# Substitutions in a minibinder against Archaeoglobus fulgidus carbonic anhydrase

The target is carbonic anhydrase from Archaeoglobus fulgidus: MVLEGSKGKGNEFSGNLAIFCSDERFAFATIDFIKQVLKMDNFDLIVVPGGPAFIAQSEVSLIDRLELLLRAHKIKKIALVAHEDCGYYRSQNPELSTEKIHQKQLDDISKAVKDLNRRGIEVFAFFAFVEGNEVVFKELSSSP

The starting minibinder is: QEVFELKEGEIEVKLPAGVSLIFVKDKDKAYAYLRDANGEKKRIPKNLDKPKKPTNVKVKVEWKDFRVTLKPEIDKVNITVDYKGKRELLELIL

Structure prediction before any mutation:
Amino acid sequence: MVLEGSKGKGNEFSGNLAIFCSDERFAFATIDFIKQVLKMDNFDLIVVPGGPAFIAQSEVSLIDRLELLLRAHKIKKIALVAHEDCGYYRSQNPELSTEKIHQKQLDDISKAVKDLNRRGIEVFAFFAFVEGNEVVFKELSSSP
Amino acid sequence: QEVFELKEGEIEVKLPAGVSLIFVKDKDKAYAYLRDANGEKKRIPKNLDKPKKPTNVKVKVEWKDFRVTLKPEIDKVNITVDYKGKRELLELIL
Repeated sequence: MVLEGSKGKGNEFSGNLAIFCSDERFAFATIDFIKQVLKMDNFDLIVVPGGPAFIAQSEVSLIDRLELLLRAHKIKKIALVAHEDCGYYRSQNPELSTEKIHQKQLDDISKAVKDLNRRGIEVFAFFAFVEGNEVVFKELSSSP
Repeated sequence: QEVFELKEGEIEVKLPAGVSLIFVKDKDKAYAYLRDANGEKKRIPKNLDKPKKPTNVKVKVEWKDFRVTLKPEIDKVNITVDYKGKRELLELIL
């Protein structure tokens, strides 16, 4: 468990985690959004194609690594960010319309939020899209 | 476009349908929320601290037929409030 032995300052880890897609059109803007808009100065990262899709889709190897992080770093808050025109979702669903892929992304995030909330974790979920030269992070409805 | 200067305490901006947009500054914390006529609140997921550099990101929140978009700038936040197709522009000086 390398994560427990690697703290640099003798205090606890932040307890913050961000999960988003590696797509370069969105990844750096997402880091900027989390730091400057959500005020998460420090956070762990899980950055993979499809972003949070692995949670709802129950991909075992990524779930195992998430579980390790949750426990080792005592994660209390997670930002989940999906984005428009996701190559991962397109490759899995080549015949679905853009609208149906968007709906599937929303359904998957909703499932992930519910699962993480059941673990006592506060979740902030967003969908990112481009307007002109800006990236807009639309807040998705939070759990009740 | 209306212009407000954020200072210690609360600023209330009245919107249609008995809703208010409220900006709060409490020492080194600054945030915003919407409040309806019944007192129900919706926190806007954005701090109002000055960013250290320009950014190309903004956040959009939808609540009770309101669409609120916040774009941080160096010394201000530009805010667009859309209610049933009617748009209002606000500027909050930080």

All structures and binding effects described here are computed predictions, not laboratory measurements.

1. The starting design is the first template, the running best against which each mutant is compared. The substitution is K to Y at position 53, a binder loop residue that only grazes the target's Q36. Predicted affinity is about the same. Y53 lies against the target's D32 and Q36 and hydrogen-bonds to both, but these contacts bring no evident benefit, and the template stays.

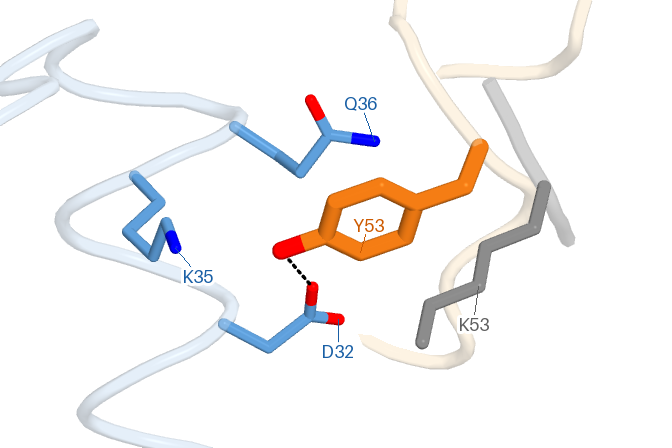
K to Y at position 53 with the target's D32, K35 and Q36, showing the old side chain in gray, the new in orange and target residues in blue. The close-ups each come from a single predicted structure, whose polar contacts are dashed; the text goes by what most predictions agree on, which may be fewer bonds.

2. This mutant combines D to S at position 49 with K to L at position 60. Loop residue D49 brushes the target's K39, while strand residue K60 rests on the target's K138 and makes backbone hydrogen bonds to F137 and E139. The mutant outperforms in silico and becomes the template. S49 remains peripheral, whereas L60 keeps the old contacts and adds the target's F129 and V136. Covering these nonpolar groups and removing a positive charge beside K138 could explain the gain, though neither substitution is tested alone.

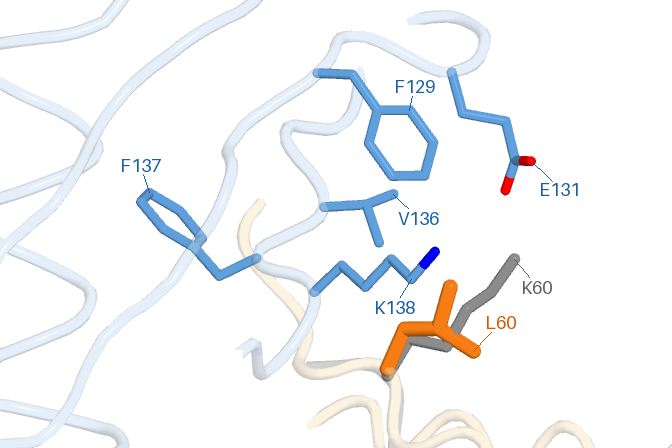
K to L at position 60, with the target's F129, E131, V136, F137 and K138.

3. V to I at position 57 enlarges a strand residue that sits against the target's A29, F33 and F137. The score is essentially level, and the template stands. I57 keeps both aromatic contacts and trades A29 for D32, suggesting that an extra methyl group fits but adds little.

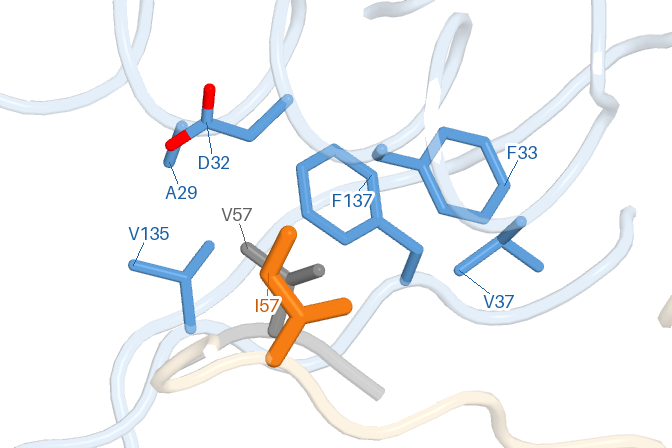
V to I at position 57, with the target's A29, D32, F33, V37, V135 and F137.

4. N to T at position 56 alters a loop residue that hydrogen-bonds to the backbone of the target's N133 and pairs, backbone to backbone, with V135. Predicted affinity is lower, so N56 stays. T56 keeps the pairing but loses the bond to N133, probably because its shorter side chain cannot reach.

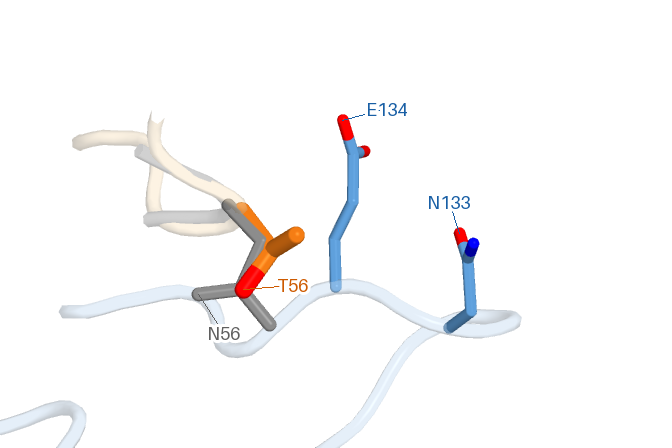
N to T at position 56, with the target's N133 and E134.

5. K to E at position 53 reverses a charge at the fringe of the target's D32 and Q36. The mutant performs on a par in silico and is not kept. E53 makes just a backbone hydrogen bond with Q36. With K, Y and E all comparable, this side chain appears to matter little.

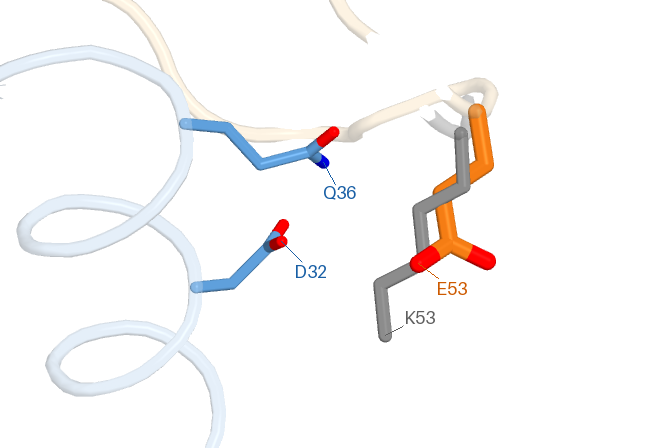
K to E at position 53, with the target's D32 and Q36.

6. E to K at position 62 replaces a strand residue that lies against the target's K138 and forms a salt bridge with it. The mutant is expected to be a weaker binder and is discarded. K62 puts a positive charge close to K138, so attraction has presumably become repulsion.

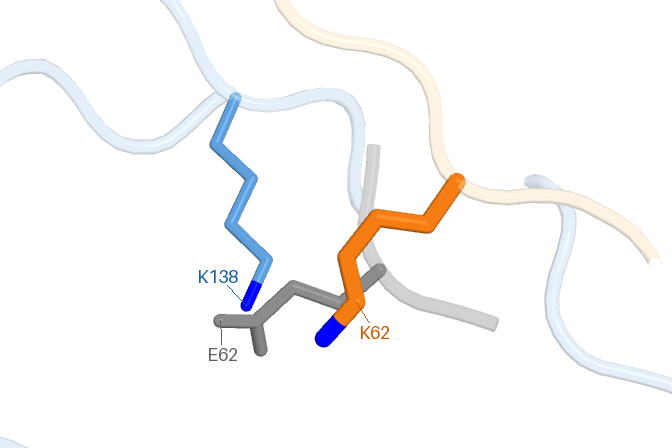
E to K at position 62, with the target's K138.

7. K to Q at position 58 is combined with K to M at position 71, on the next binder strand. K58 forms salt bridges with the target's E131 and E134, touches V136, and pairs its backbone with V135 and F137; K71 lies against E134 and also bridges to it. Predicted affinity is far lower, and both lysines stay. The mutant cannot be placed reliably on the target, so its contacts are unknown. Removing both charges from this acidic patch is a plausible cause, but the pair does not reveal which substitution matters more.

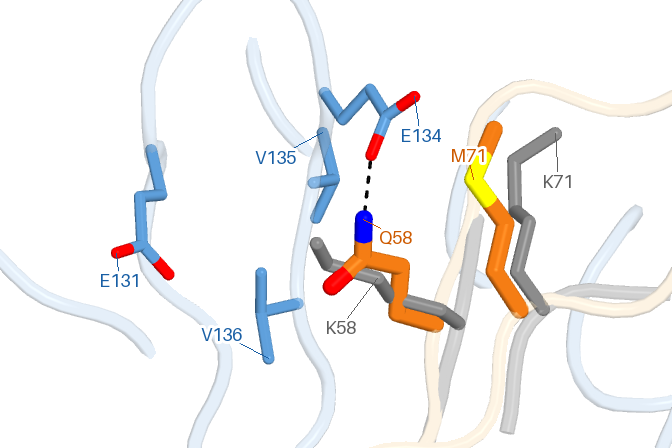
K to Q at position 58 and K to M at position 71, with the target's E131, E134, V135 and V136.

8. K to R at position 71 conserves the charge of the lysine that rests on the target's E134 and bridges to it. The mutant is far inferior by the score and is dropped. R71 retains the salt bridge but no longer lies snugly against E134. That small difference hardly explains so large a fall, although it suggests that shape matters here as well as charge.

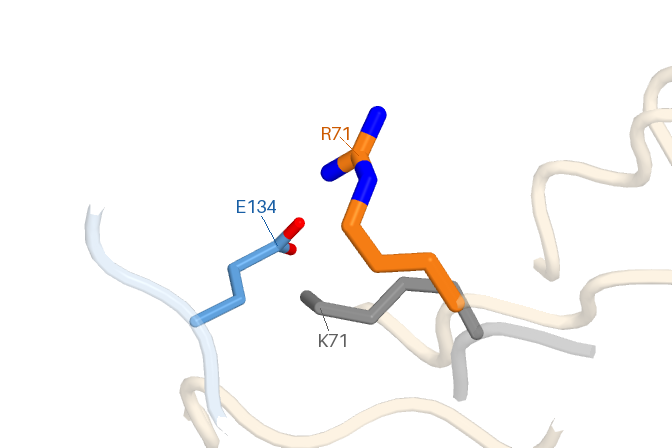
K to R at position 71, with the target's E134.

9. K to M at position 58 removes the charge that pairs with the target's E131 and E134. Predicted affinity hardly moves, and the template is retained. M58 preserves the backbone bonds and lies against E134 and V136. The salt bridges from position 58 thus seem dispensable, or replaceable by packing. This casts suspicion on position 71 in mutant 7, though glutamine at 58 is not cleared.

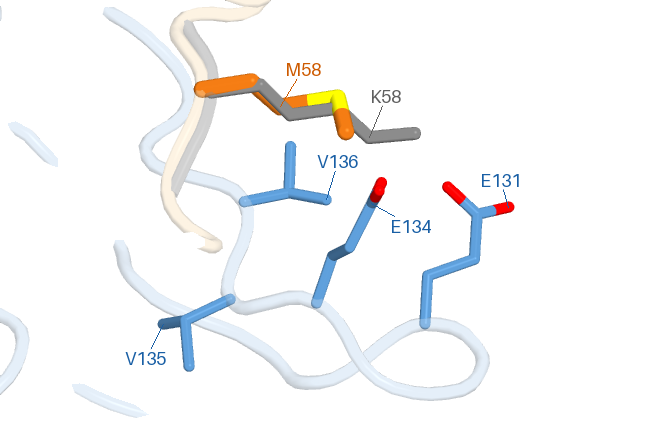
K to M at position 58, with the target's E131, E134, V135 and V136.

10. K to P at position 46 accompanies K to L at position 71. Loop residue K46 rests on the target's V37, and K71 is the salt-bridge partner of the target's E134. The mutant underperforms in silico and is set aside. P46 still meets V37, but L71 scarcely reaches E134, and the binder's L60 and P72 lose contact with the target's V136 and V37, respectively. Losing K71 is a likely cause, although proline may also strain the loop.

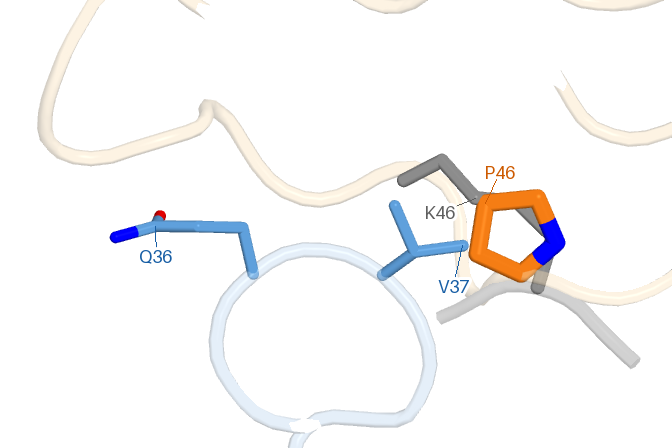
K to P at position 46, with the target's Q36 and V37.

11. V to L at position 59 lengthens a strand residue that contacts F33 and V37 on a target helix. Predicted affinity is higher, making this the new template. L59 keeps F33 and reaches the target's strand residue F126, while the V37 contact varies between models. Leucine probably fills the hydrophobic space between helix and sheet more fully.

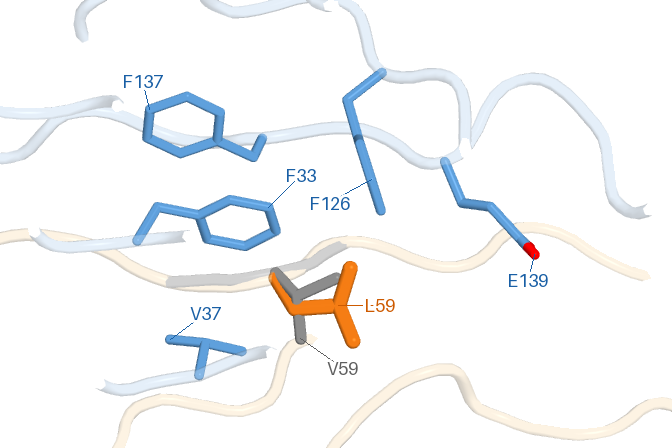
V to L at position 59, with the target's F33, V37, F126, F137 and E139.

12. V to T at position 57 introduces a hydroxyl where valine meets the target's A29, F33 and F137. The score shows no real difference, so valine stays. T57 keeps all these contacts, and the binder's T55 gains a hydrogen bond to the target's D32. Threonine's valine-like shape may be what the site requires.

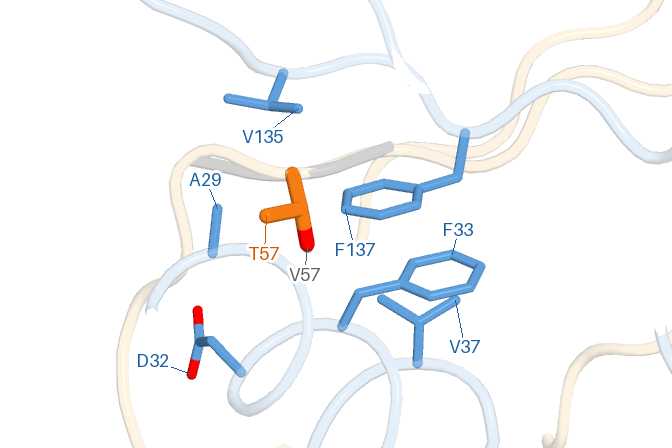
V to T at position 57, with the target's A29, D32, F33, V37, V135 and F137.

13. K to M at position 46 removes the charge from the loop residue lying on the target's V37. The mutant is expected to be a stronger binder and takes over as template. M46 also lies on V37, and the binder's N56 gains contact with the target's E134. These contacts do little to explain the gain; a neutral residue may simply suit the surroundings of V37 better than lysine does.

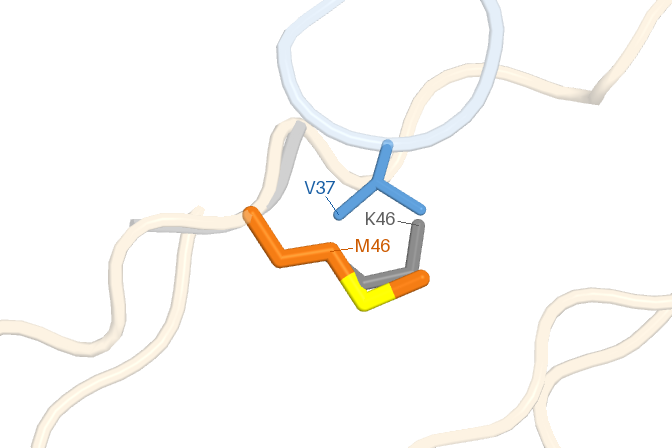
K to M at position 46, with the target's V37.

14. N to D at position 47 is paired with S to N at position 49. In this binder loop, N47 bonds to the backbone of the target's V37 and rests on K39, with which S49 makes a backbone hydrogen bond. Predicted affinity is comparable, and neither substitution is kept. The old contacts persist, D47 adds a backbone bond with K39, and the binder's K52 bridges to the target's D41. Such exposed polar interactions may gain little over contact with water.

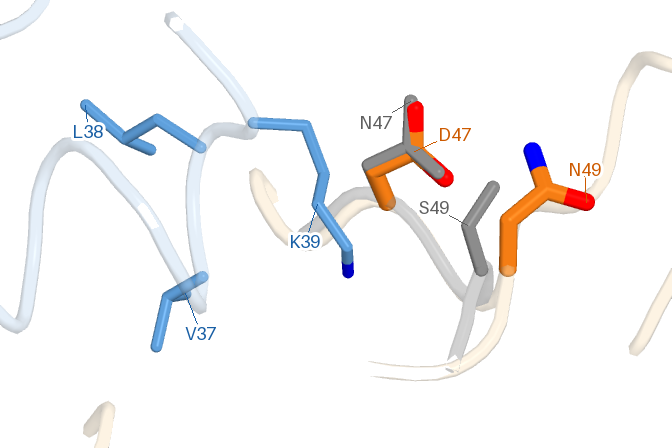
N to D at position 47 and S to N at position 49, with the target's V37, L38 and K39.

15. M to A at position 46 trims the side chain resting on the target's V37. The mutant matches the template in silico, and methionine stays. A46 has only slight contact with V37, so the gain in mutant 13 probably owes more to removing lysine than to methionine's packing.

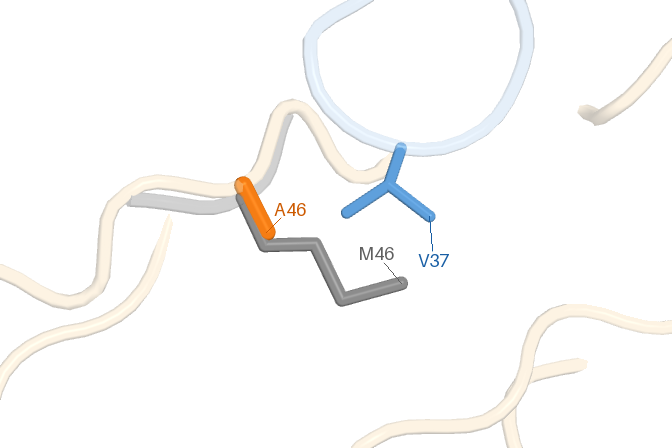
M to A at position 46, with the target's V37.

16. K to R at position 42 changes a strand residue that forms a salt bridge with the target's E139. The mutant is inferior by the score and is not adopted. R42 makes the same bridge, so the contacts leave the decline unexplained.

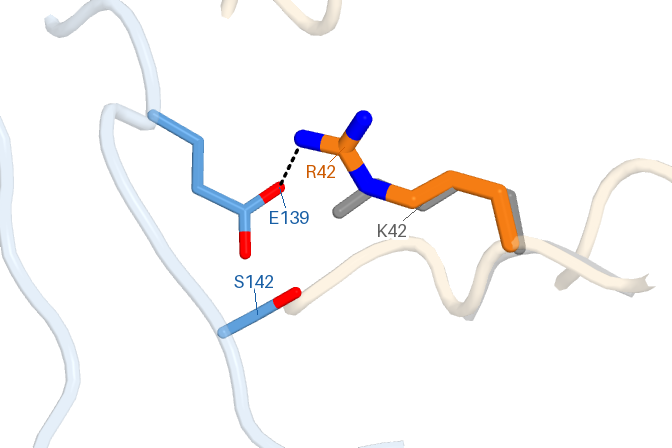
K to R at position 42, with the target's E139 and S142.

17. V to M at position 57 puts a long, flexible side chain where valine touches the target's A29, F33 and F137. Predicted affinity is lower, and valine remains. M57 trades A29 for D32, as isoleucine did, and the binder's L59 and P72 both lose the target's V37. The site seems to prefer the compact, beta-branched shape shared by V, I and T.

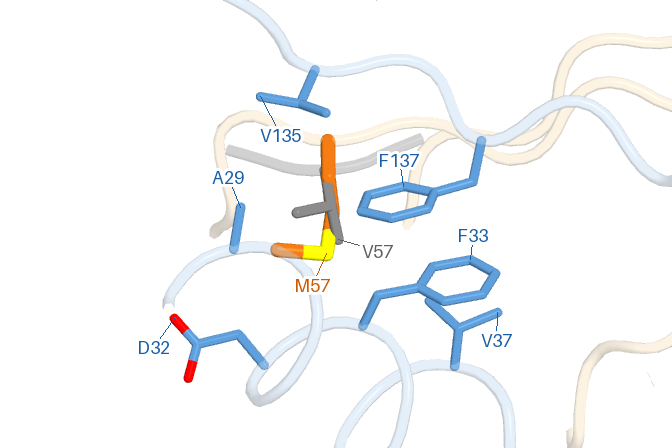
V to M at position 57, with the target's A29, D32, F33, V37, V135 and F137.

18. N to D at position 47, now alone, adds a charge to the residue that bonds to the target's V37 and rests on K39. The score is about even, and the template is unchanged. D47 again adds a backbone bond with K39, but the binder's K52 moves near that like-charged residue and the binder's N56 loses its bond to the target's N133. These shifts may offset one another.

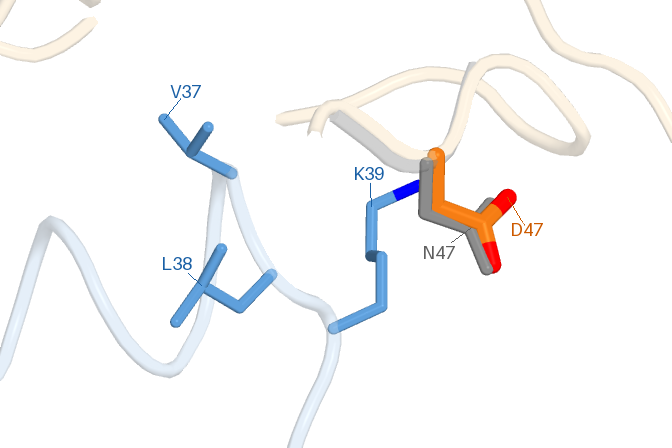
N to D at position 47, with the target's V37, L38 and K39.

The best design is mutant 13, which carries K to M at position 46, D to S at position 49, V to L at position 59 and K to L at position 60. It is far superior to the start by the score, and its interface is predicted with confidence. Its sequence is: QEVFELKEGEIEVKLPAGVSLIFVKDKDKAYAYLRDANGEKKRIPMNLSKPKKPTNVKLLVEWKDFRVTLKPEIDKVNITVDYKGKRELLELIL

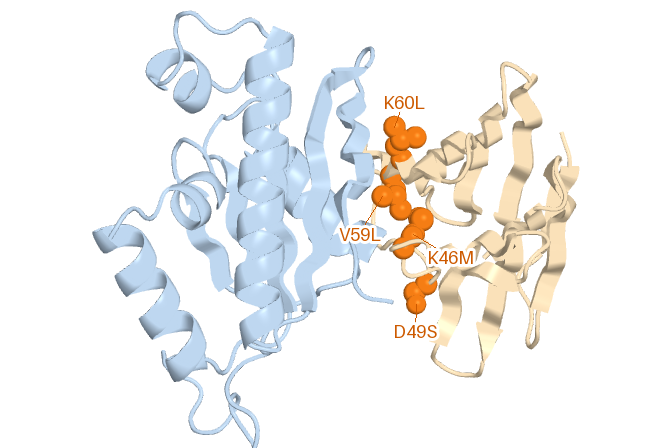
The final complex, with the target pale blue, the binder pale orange and side chains that differ from the start as orange spheres.

Against this target, the predictions favor a binder whose backbone at positions 56, 58 and 60 pairs with the target strand at V135, F137 and E139, with nonpolar side chains alongside. Binder position 57 suits a compact, beta-branched residue against the target's F33 and F137, and position 59 suits leucine reaching F33 and F126. Leucine at 60, covering the target's F129 and V136, also appears favorable, though it is tested only together with serine at 49.

Around this core, the predictions favor keeping the binder's K71, E62, K42 and N56, facing the target's E134, K138, E139 and N133, respectively. Position 46 does better with neutral methionine or alanine than with lysine, while positions 47, 53 and 58 tolerate the single substitutions tried. The changes to avoid are threonine at 56, methionine at 57, a positive charge at 62, arginine at 42 and, above all, replacement of K71, even by arginine.